Scientist: The target is an anti-sigma factor antagonist from Actinophytocola sp., with this sequence: MERVLLDLAQEMVGDAVVVRAAGEIDLVSAPEFRSHLERACAHATPPEHVVADLTGVSFLGSAGLSVLLDIDERCRNRHTPLRVVATSPGTVRPLQVTGLDRVLNVVASLTEVPRPR

The starting design is a 69-residue minibinder: SPPPRREDLSPEQQRIPKALVEQAKEVSKKAKDPAVSFEEKRRLARNLIDDANAANFDFRLYPPELAQI

Folding the sequences together gives this model.
């Protein structure tokens, strides 16, 4: 088996279609990240929502940020909004620097109330 | 290593962080501005991400003080 840059899994948690990611999201792994989130978005039906759980992600590159922004728009258009769980500097800092923390719904856990700005 | 391989970058590409840093400062400022529409905040973020992606830039290379904007 070849090296795995990114481990991805999908599960239902309550009314959330959760895509759990672990590893690095970069130019090489971003297509697989996109594919899983597209599948999750297609699977979700209102009032469900989609969660990109990045708790296990050590690096979120610009290719991954592009995926999140695209999927956010798709999920919004389907009325199954996207929520992003981000806790490490490798995910939180890229989101903050690009302003995506103010554009996406970013939380510290699946159960966290929305953060004030 | 999570950053792009530096040996794949031209000397000019290795200098681009300054322009991206200045763009990120403006995007961050506008993201916090209540007078800026959500759609404009989204567009600015998209443009920055596209520019960074084209440059293979790792936002973790930005100075810590910028990352707190």
């Amino acid at each position: 088996m070849e090296r795995v840059l990114l481990d991805l899994a999908q599960e239902m948690v309550g009314d959330a279609v959760v895509v759990r990611a672990a590893g690095e999201i970069d130019l090489v792994s971003a297509p697989e990240f996109r594919s899983h989130l597209e599948r999750a978005c297609a699977h979700a039906t209102p009032p469900e929502h989609v969660v990109a759980d990045l708790t296990g992600v050590s690096f979120l590159g610009s290719a991954g940020l592009s995926v999140l922004l695209d999927i956010d728009e798709r999920c919004r258009n389907r009325h199954t909004p996207l929520r992003v769980v981000a806790t490490s500097p490798g995910t939180v800092r890229p989101l903050q620097v690009t302003g995506l923390d103010r554009v996406l719904n970013v939380v510290a856990s699946l159960t966290e109330v929305p953060r004030p700005r | 290593s999570p950053p792009p391989r530096r040996e794949d970058l031209s000397p000019e590409q290795q200098r681009i962080p300054k322009a991206l840093v200045e763009q990120a400062k403006e995007v961050s400022k506008k993201a916090k501005d209540p007078a800026v529409s959500f759609e404009e905040k989204r567009r600015l973020a998209r443009n920055l991400i596209d520019d960074a992606n084209a440059a293979n830039f790792d936002f973790r290379l930005y100075p810590p003080e910028l990352a707190q904007i």

Where do they meet?

Colleague: Every structure and outcome here is computed, and none is measured. The site is a largely helical, hydrophobic patch formed by target Leu65, Leu69, Val97, Thr98, Leu100 and Val103. The binder's second helix places Ile49 in it, while its Arg42 and Arg46 pair with target Asp72 and Asp70. The first helix reaches target Arg102, and a loop lays binder Phe59 against target Val97 and Thr98.

Scientist: What happens with tyrosine in place of Phe38 and phenylalanine in place of Ile49 on the binder?

Colleague: That ranks far lower than the start. Tyr38 loses the packing against target Val103. Phe49 keeps the isoleucine's partners and adds target Leu69, but its ring may fit the patch poorly.

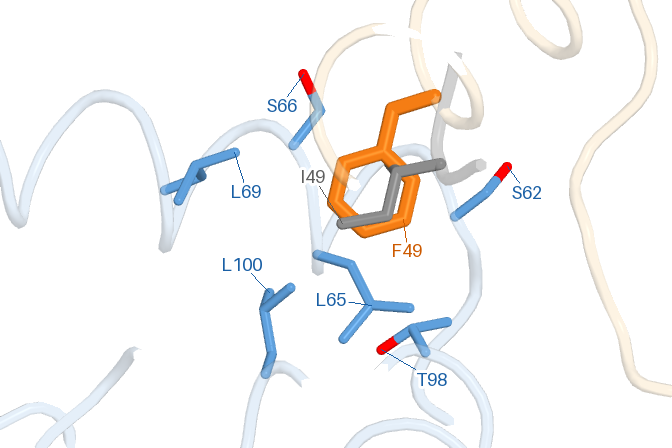
Phenylalanine in place of Ile49 near target Leu65, Leu69 and Leu100, with the old side chain gray, the new one orange and target residues blue. Only one of the repeated predictions is pictured each time, with dashes for its possible hydrogen bonds; some don't hold up in repeat predictions, and the text doesn't count them.

Scientist: And aspartate in place of Phe38, with phenylalanine in place of Leu48?

Colleague: The ranking hardly moves, so the start remains the current lead. Asp38 only grazes target Val103, while Phe48 keeps target Thr98 and adds Val97. Loss and gain may cancel.

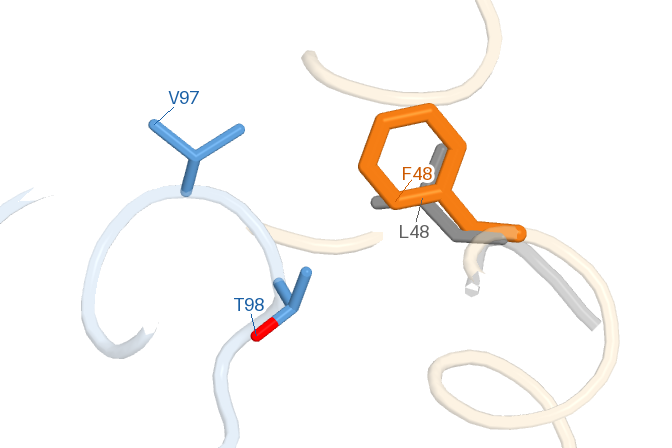
Phenylalanine in place of Leu48, beside target Val97 and Thr98.

Scientist: What about tyrosine in place of Ala31, isoleucine in place of Arg42 and asparagine in place of Arg46?

Colleague: These are predicted to destabilize the complex greatly. The binder cannot be placed reliably, so its new contacts are unknown. Removing both arginines that pair with the target's aspartates is a plausible cost.

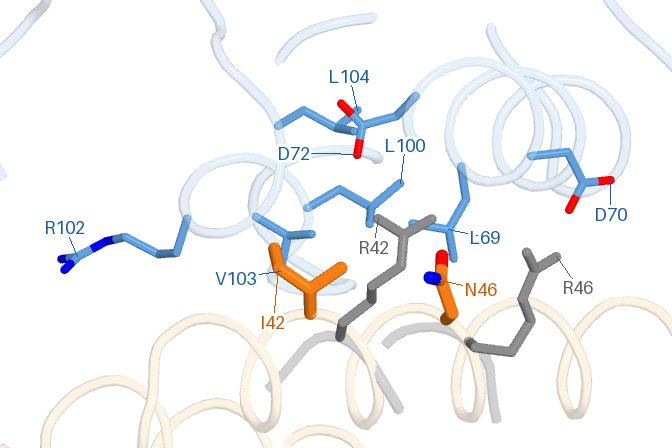
Isoleucine in place of Arg42 and asparagine in place of Arg46, overlaid on the earlier pose near target Asp70 and Asp72.

Scientist: Phenylalanine in place of Ile49, with leucine in place of Arg60?

Colleague: It ranks far lower, and the binding geometry is uncertain. Leucine cannot reproduce Arg60's side-chain hydrogen bond to the backbone of target Ser58. Phe49 is again a suspect, though neither swap is isolated.

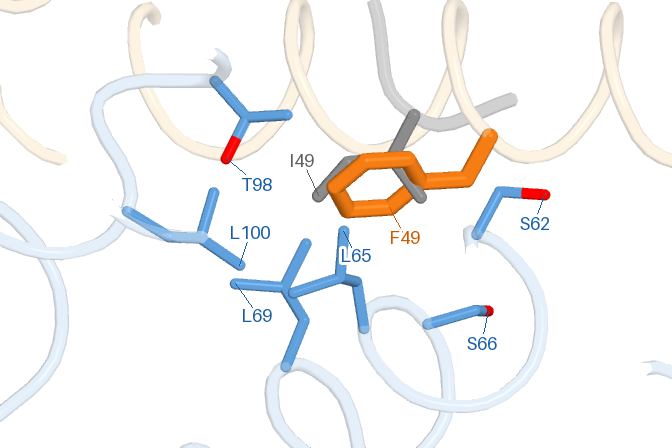
Phenylalanine in place of Ile49, with target Leu65, Ser66 and Thr98.

Scientist: How about lysine in place of Ala19, methionine in place of Ala24 and leucine in place of Ala52?

Colleague: This step ranks higher and becomes the current lead. Lys19 has no steady partner, Met24 brushes target Val97, and Leu52 lightly touches target Thr98 as well as Ser62. Binder Phe59 gains packing on target Gly61 and Ser62, so the larger side chains may help indirectly by seating the loop.

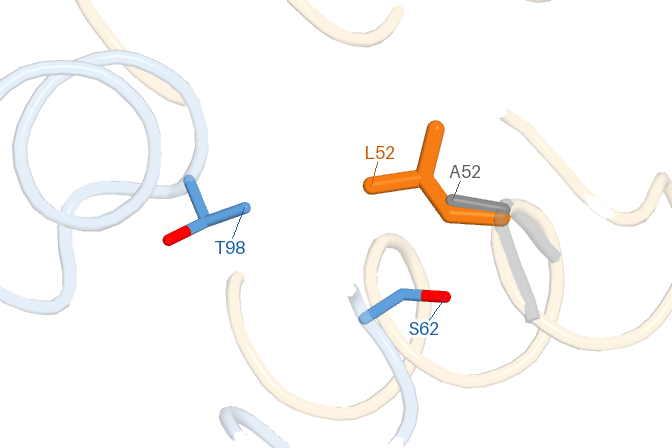
Leucine in place of Ala52, near target Ser62 and Thr98.

Scientist: Phenylalanine in place of Asn53, methionine in place of Phe59 and valine in place of Arg60?

Colleague: They are predicted to weaken binding. Position 53 trades hydrogen bonds to target Ser62 and Ala63 for packing on target Leu27. Both loop positions lose their steady contacts and the binder shifts, suggesting that the loop is an anchor.

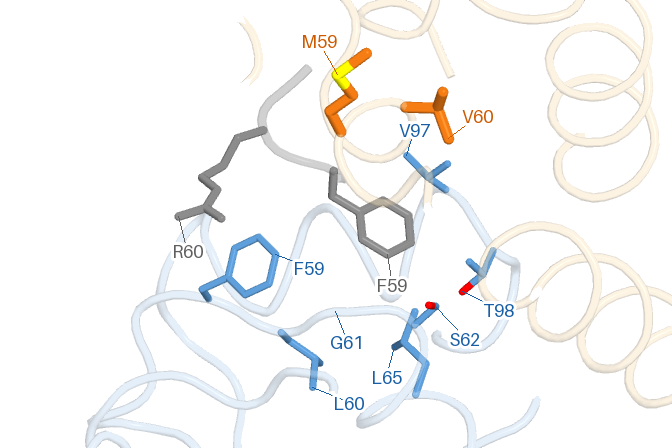
Methionine in place of Phe59 and valine in place of Arg60, near target Phe59, Gly61 and Val97.

Scientist: What comes of arginine in place of Gln23 and serine in place of Ala45?

Colleague: The pair is predicted to stabilize the complex, and both carry forward. Ala45, in the second helix, scarcely reaches the target. Serine's small hydroxyl-bearing side chain bonds to the backbone of target Thr98 and rests against target Leu100. Arg23 makes no lasting contact, so serine is the likelier contributor, though the two come together.

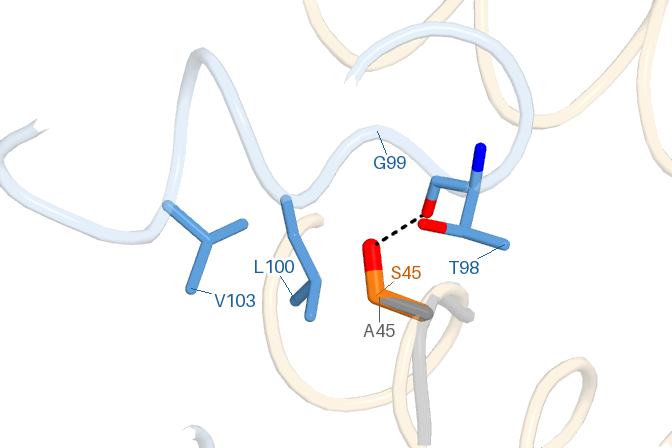
Serine in place of Ala45, beside target Thr98 and Leu100.

Scientist: Arginine in place of Gln14, glutamate in place of Lys18 and arginine in place of Asn56?

Colleague: That ranks about level with the current lead, which stays. None of these positions, in the first helix or the loop, holds a steady target contact before or after.

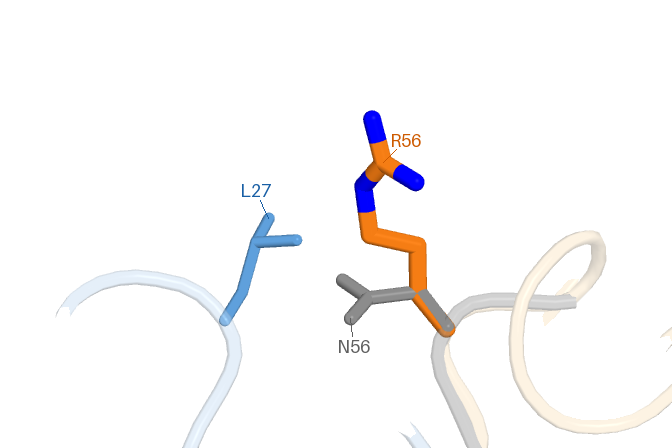
Arginine in place of Asn56, with target Leu27.

Scientist: And tyrosine in place of Phe38, asparagine in place of Arg46 and leucine in place of Arg60?

Colleague: The design ranks lower. Tyr38 adds hydrogen bonds to target Arg76 and Val103, and Leu60 still lies against target Phe59. However, Asn46 gives up salt bridges to target Asp70 and Glu73, and binder Phe59 loses some packing. Those losses may outweigh the new bonds.

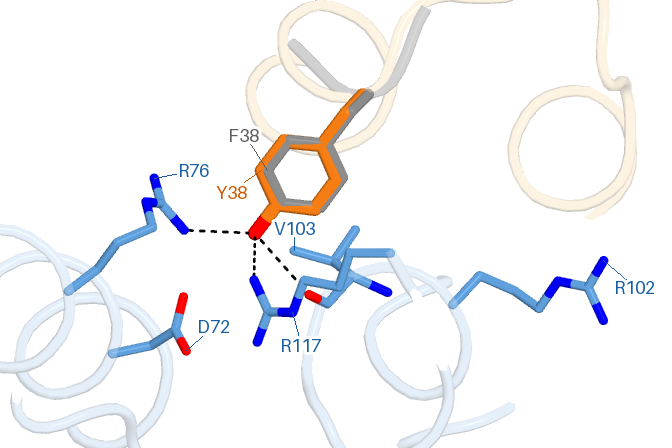
Tyrosine in place of Phe38, near target Arg76 and Val103.

Scientist: Tyrosine in place of Ala31, with glutamine in place of Arg60?

Colleague: Binding is predicted to weaken sharply. Tyr31 adds target Val103 and Gln60 retains target Phe59, but binder Lys32 and Ser45 lose their packing on target Arg102 and Leu100. Perhaps the ring crowds a spot where the first helix needs a close approach.

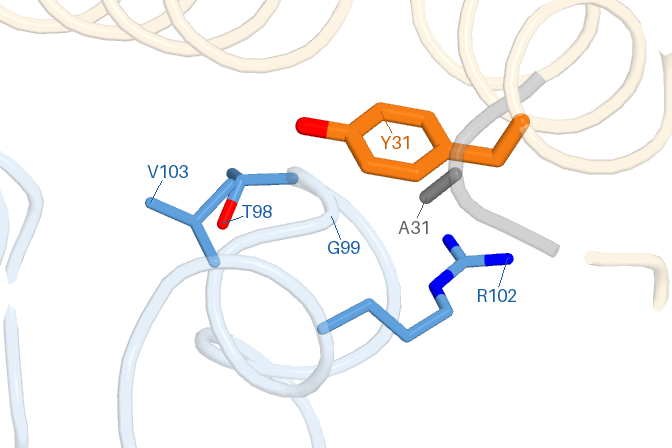
Tyrosine in place of Ala31, beside target Gly99, Arg102 and Val103.

Scientist: What about tryptophan in place of Met24, valine in place of Arg46 and methionine in place of Asn53?

Colleague: This ranks much lower. Trp24 still meets target Val97, but Val46 cannot form salt bridges, and Met53 loses the hydrogen bonds to target Ser62 and Ala63. Binder Arg42 also loses its bridge to target Asp72. Packing alone apparently cannot replace all these polar contacts.

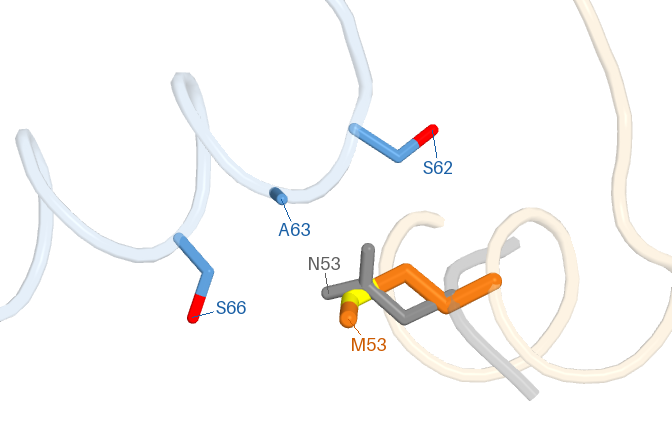
Methionine in place of Asn53, near target Ser62 and Ala63.

Scientist: Asparagine in place of Pro17, arginine in place of Asn56 and aspartate in place of Pro64?

Colleague: These are predicted to strengthen binding, and all join the current lead. Arg56 now lies against target Leu27, while positions 17 and 64 have no steady partners. The same arginine appears in an earlier step without a gain, so removing prolines from the first and third helices may matter, perhaps by steadying the fold.

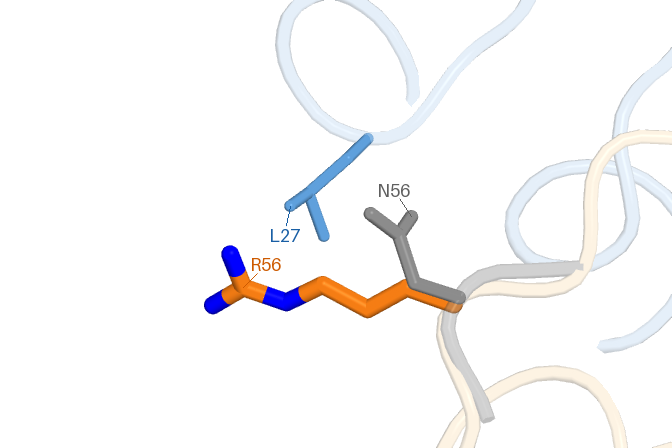
Arginine in place of Asn56, beside target Leu27.

Scientist: How do isoleucine in place of Lys32 and leucine in place of Asn53 fare?

Colleague: Predicted binding is essentially unchanged, and neither is kept. Ile32 still contacts target Arg102. Leu53 packs against target Ser62 and Ala63 without the hydrogen bonds, which suggests those bonds are replaceable.

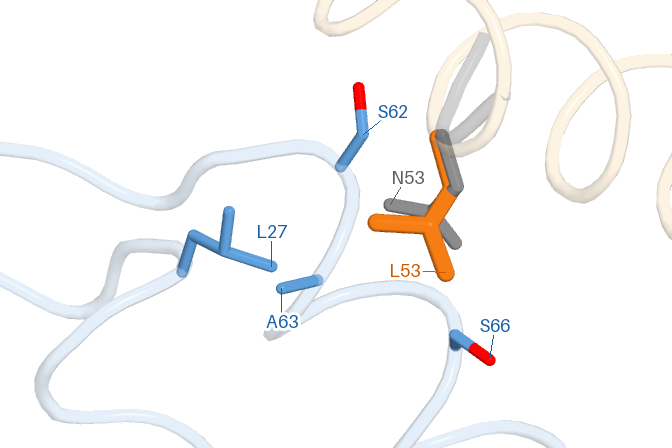
Leucine in place of Asn53, near target Ser62 and Ala63.

Scientist: Phenylalanine in place of Ile49, serine in place of Leu52 and leucine in place of Asp58?

Colleague: That ranks far lower. No dependable arrangement emerges, so contacts cannot explain it. Leu52 and Asp58 only skim the target in the current lead, whereas Ile49 is central, which again casts suspicion on the ring.

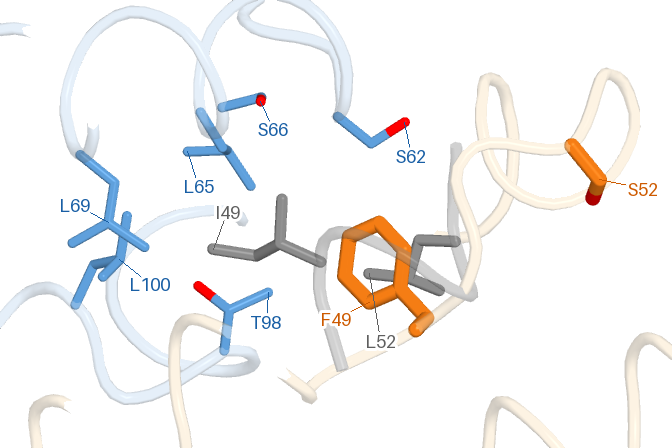
Phenylalanine in place of Ile49 and serine in place of Leu52, overlaid on the earlier pose near target Ser62, Leu65 and Thr98.

Scientist: And asparagine in place of Ile49, glutamine in place of Leu52 and aspartate in place of Ala67?

Colleague: The prediction is a strongly destabilized complex. Asn49 bonds to target Ser62 and Ser66 but abandons target Leu65, Thr98 and Leu100, probably leaving the hydrophobic patch poorly covered. Gln52 settles against target Ser62, and position 67 loses its faint touch on target Arg93.

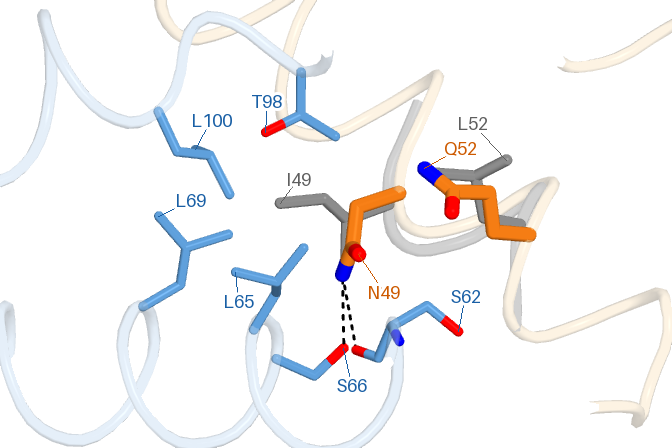
Asparagine in place of Ile49 and glutamine in place of Leu52, near target Ser62, Ser66 and Leu100.

Scientist: Lysine in place of Phe57, with serine in place of Ala67?

Colleague: This step ranks much lower. The old residues merely brush target Ser62 and Arg93, yet binder Phe59 now loses its packing on target Gly61, Ser62 and Leu65. Phe57 may support the loop from within.

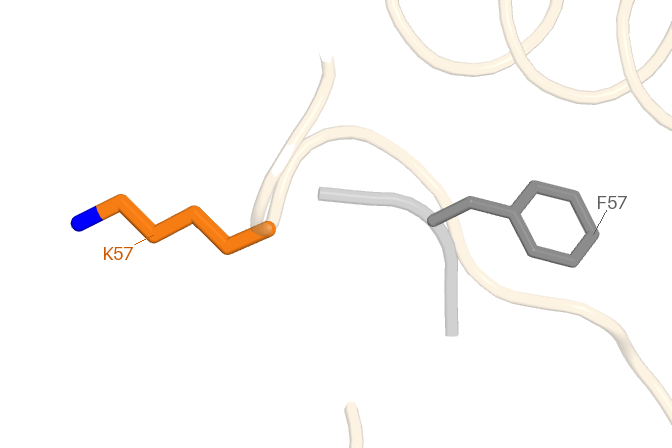
Lysine in place of Phe57, with the old binder overlaid on the new pose and no target residue near enough to draw.

Scientist: What about glutamine in place of Phe38, asparagine in place of Leu52 and alanine in place of Leu66?

Colleague: They are predicted to weaken binding greatly. Gln38 and Asn52 gain hydrogen bonds to target Arg102 and Ser62, but position 38 stops packing on target Val103, and position 66 loses its backbone bond to target Arg93. The new bonds may not repay the lost hydrophobic bulk.

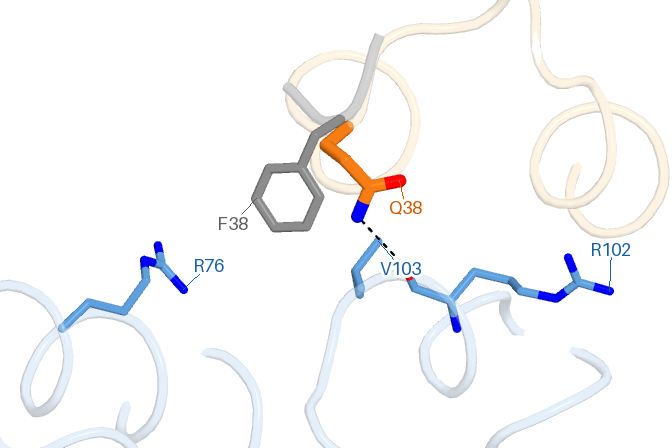
Glutamine in place of Phe38, near target Arg102 and Val103.

Scientist: Alanine in place of Val27, histidine in place of Lys41 and tyrosine in place of Leu66?

Colleague: The variant ranks far lower. Positions 27 and 41 remain marginal contacts, and Tyr66 adds packing on target Arg93 and Val97. Binder Ser28, however, loses its bonds to the backbone of target Gln96 and Val97, hinting that the first helix sits less well.

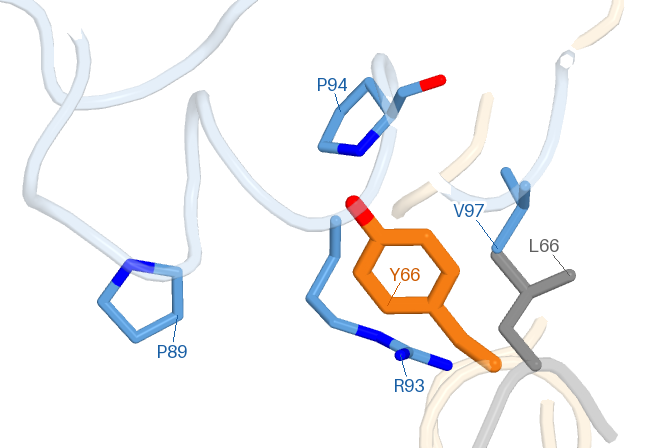
Tyrosine in place of Leu66, beside target Arg93 and Val97.

Scientist: And glutamate in place of Met24, tyrosine in place of Phe59 and isoleucine in place of Leu66?

Colleague: These are predicted to destabilize the complex severely. Glu24 hardly reaches target Val97, Ile66 loses the bond to target Arg93, and Tyr59 holds none of the phenylalanine's contacts. Its hydroxyl may be hard to accommodate, though the other swaps could contribute.

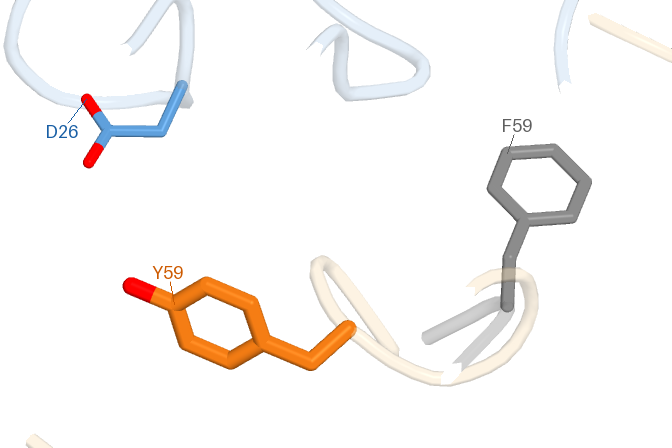
Tyrosine in place of Phe59 near target Asp26, with the old binder overlaid on the new pose.

Scientist: Which design is best overall?

Colleague: The one carrying Asn17, Lys19, Arg23, Met24, Ser45, Leu52, Arg56 and Asp64. It ranks far higher than the start, with a confidently predicted interface: SPPPRREDLSPEQQRINKKLVERMKEVSKKAKDPAVSFEEKRRLSRNLIDDLNAARFDFRLYPDELAQI

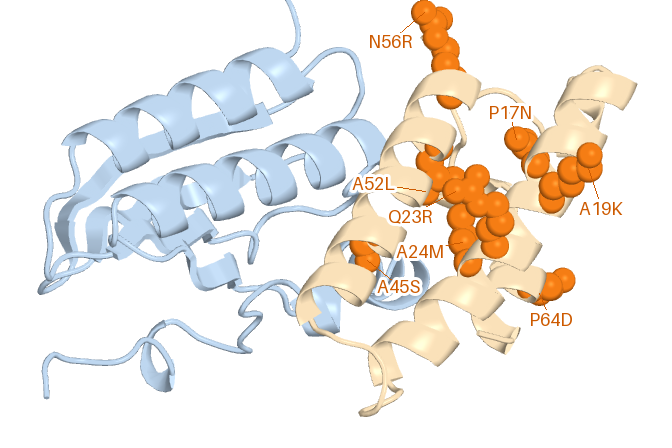
The final complex, with the target pale blue, the binder pale orange and side chains that differ from the start as orange spheres.

Scientist: So what does this target want from a binder?

Colleague: The predictions favor isoleucine at binder position 49, against target Leu65, Thr98 and Leu100, and phenylalanine at 59, spanning target Gly61, Leu65 and Val97. They favor arginines at 42 and 46 facing the target's acidic edge, and small hydroxyl side chains at 28 and 45 bonding to its backbone. Met24, Leu52, Phe57 and Leu66 appear to provide hydrophobic support within the binder, while positions 32 and 53 show some tolerance.

Because the swaps come in groups, individual preferences are inferences. The predictions argue against an aromatic or polar residue at 49, a bulky one at 31, removing the salt-bridging arginines, or disturbing the loop's phenylalanines. Extra contacts seem to help little when those anchors give way.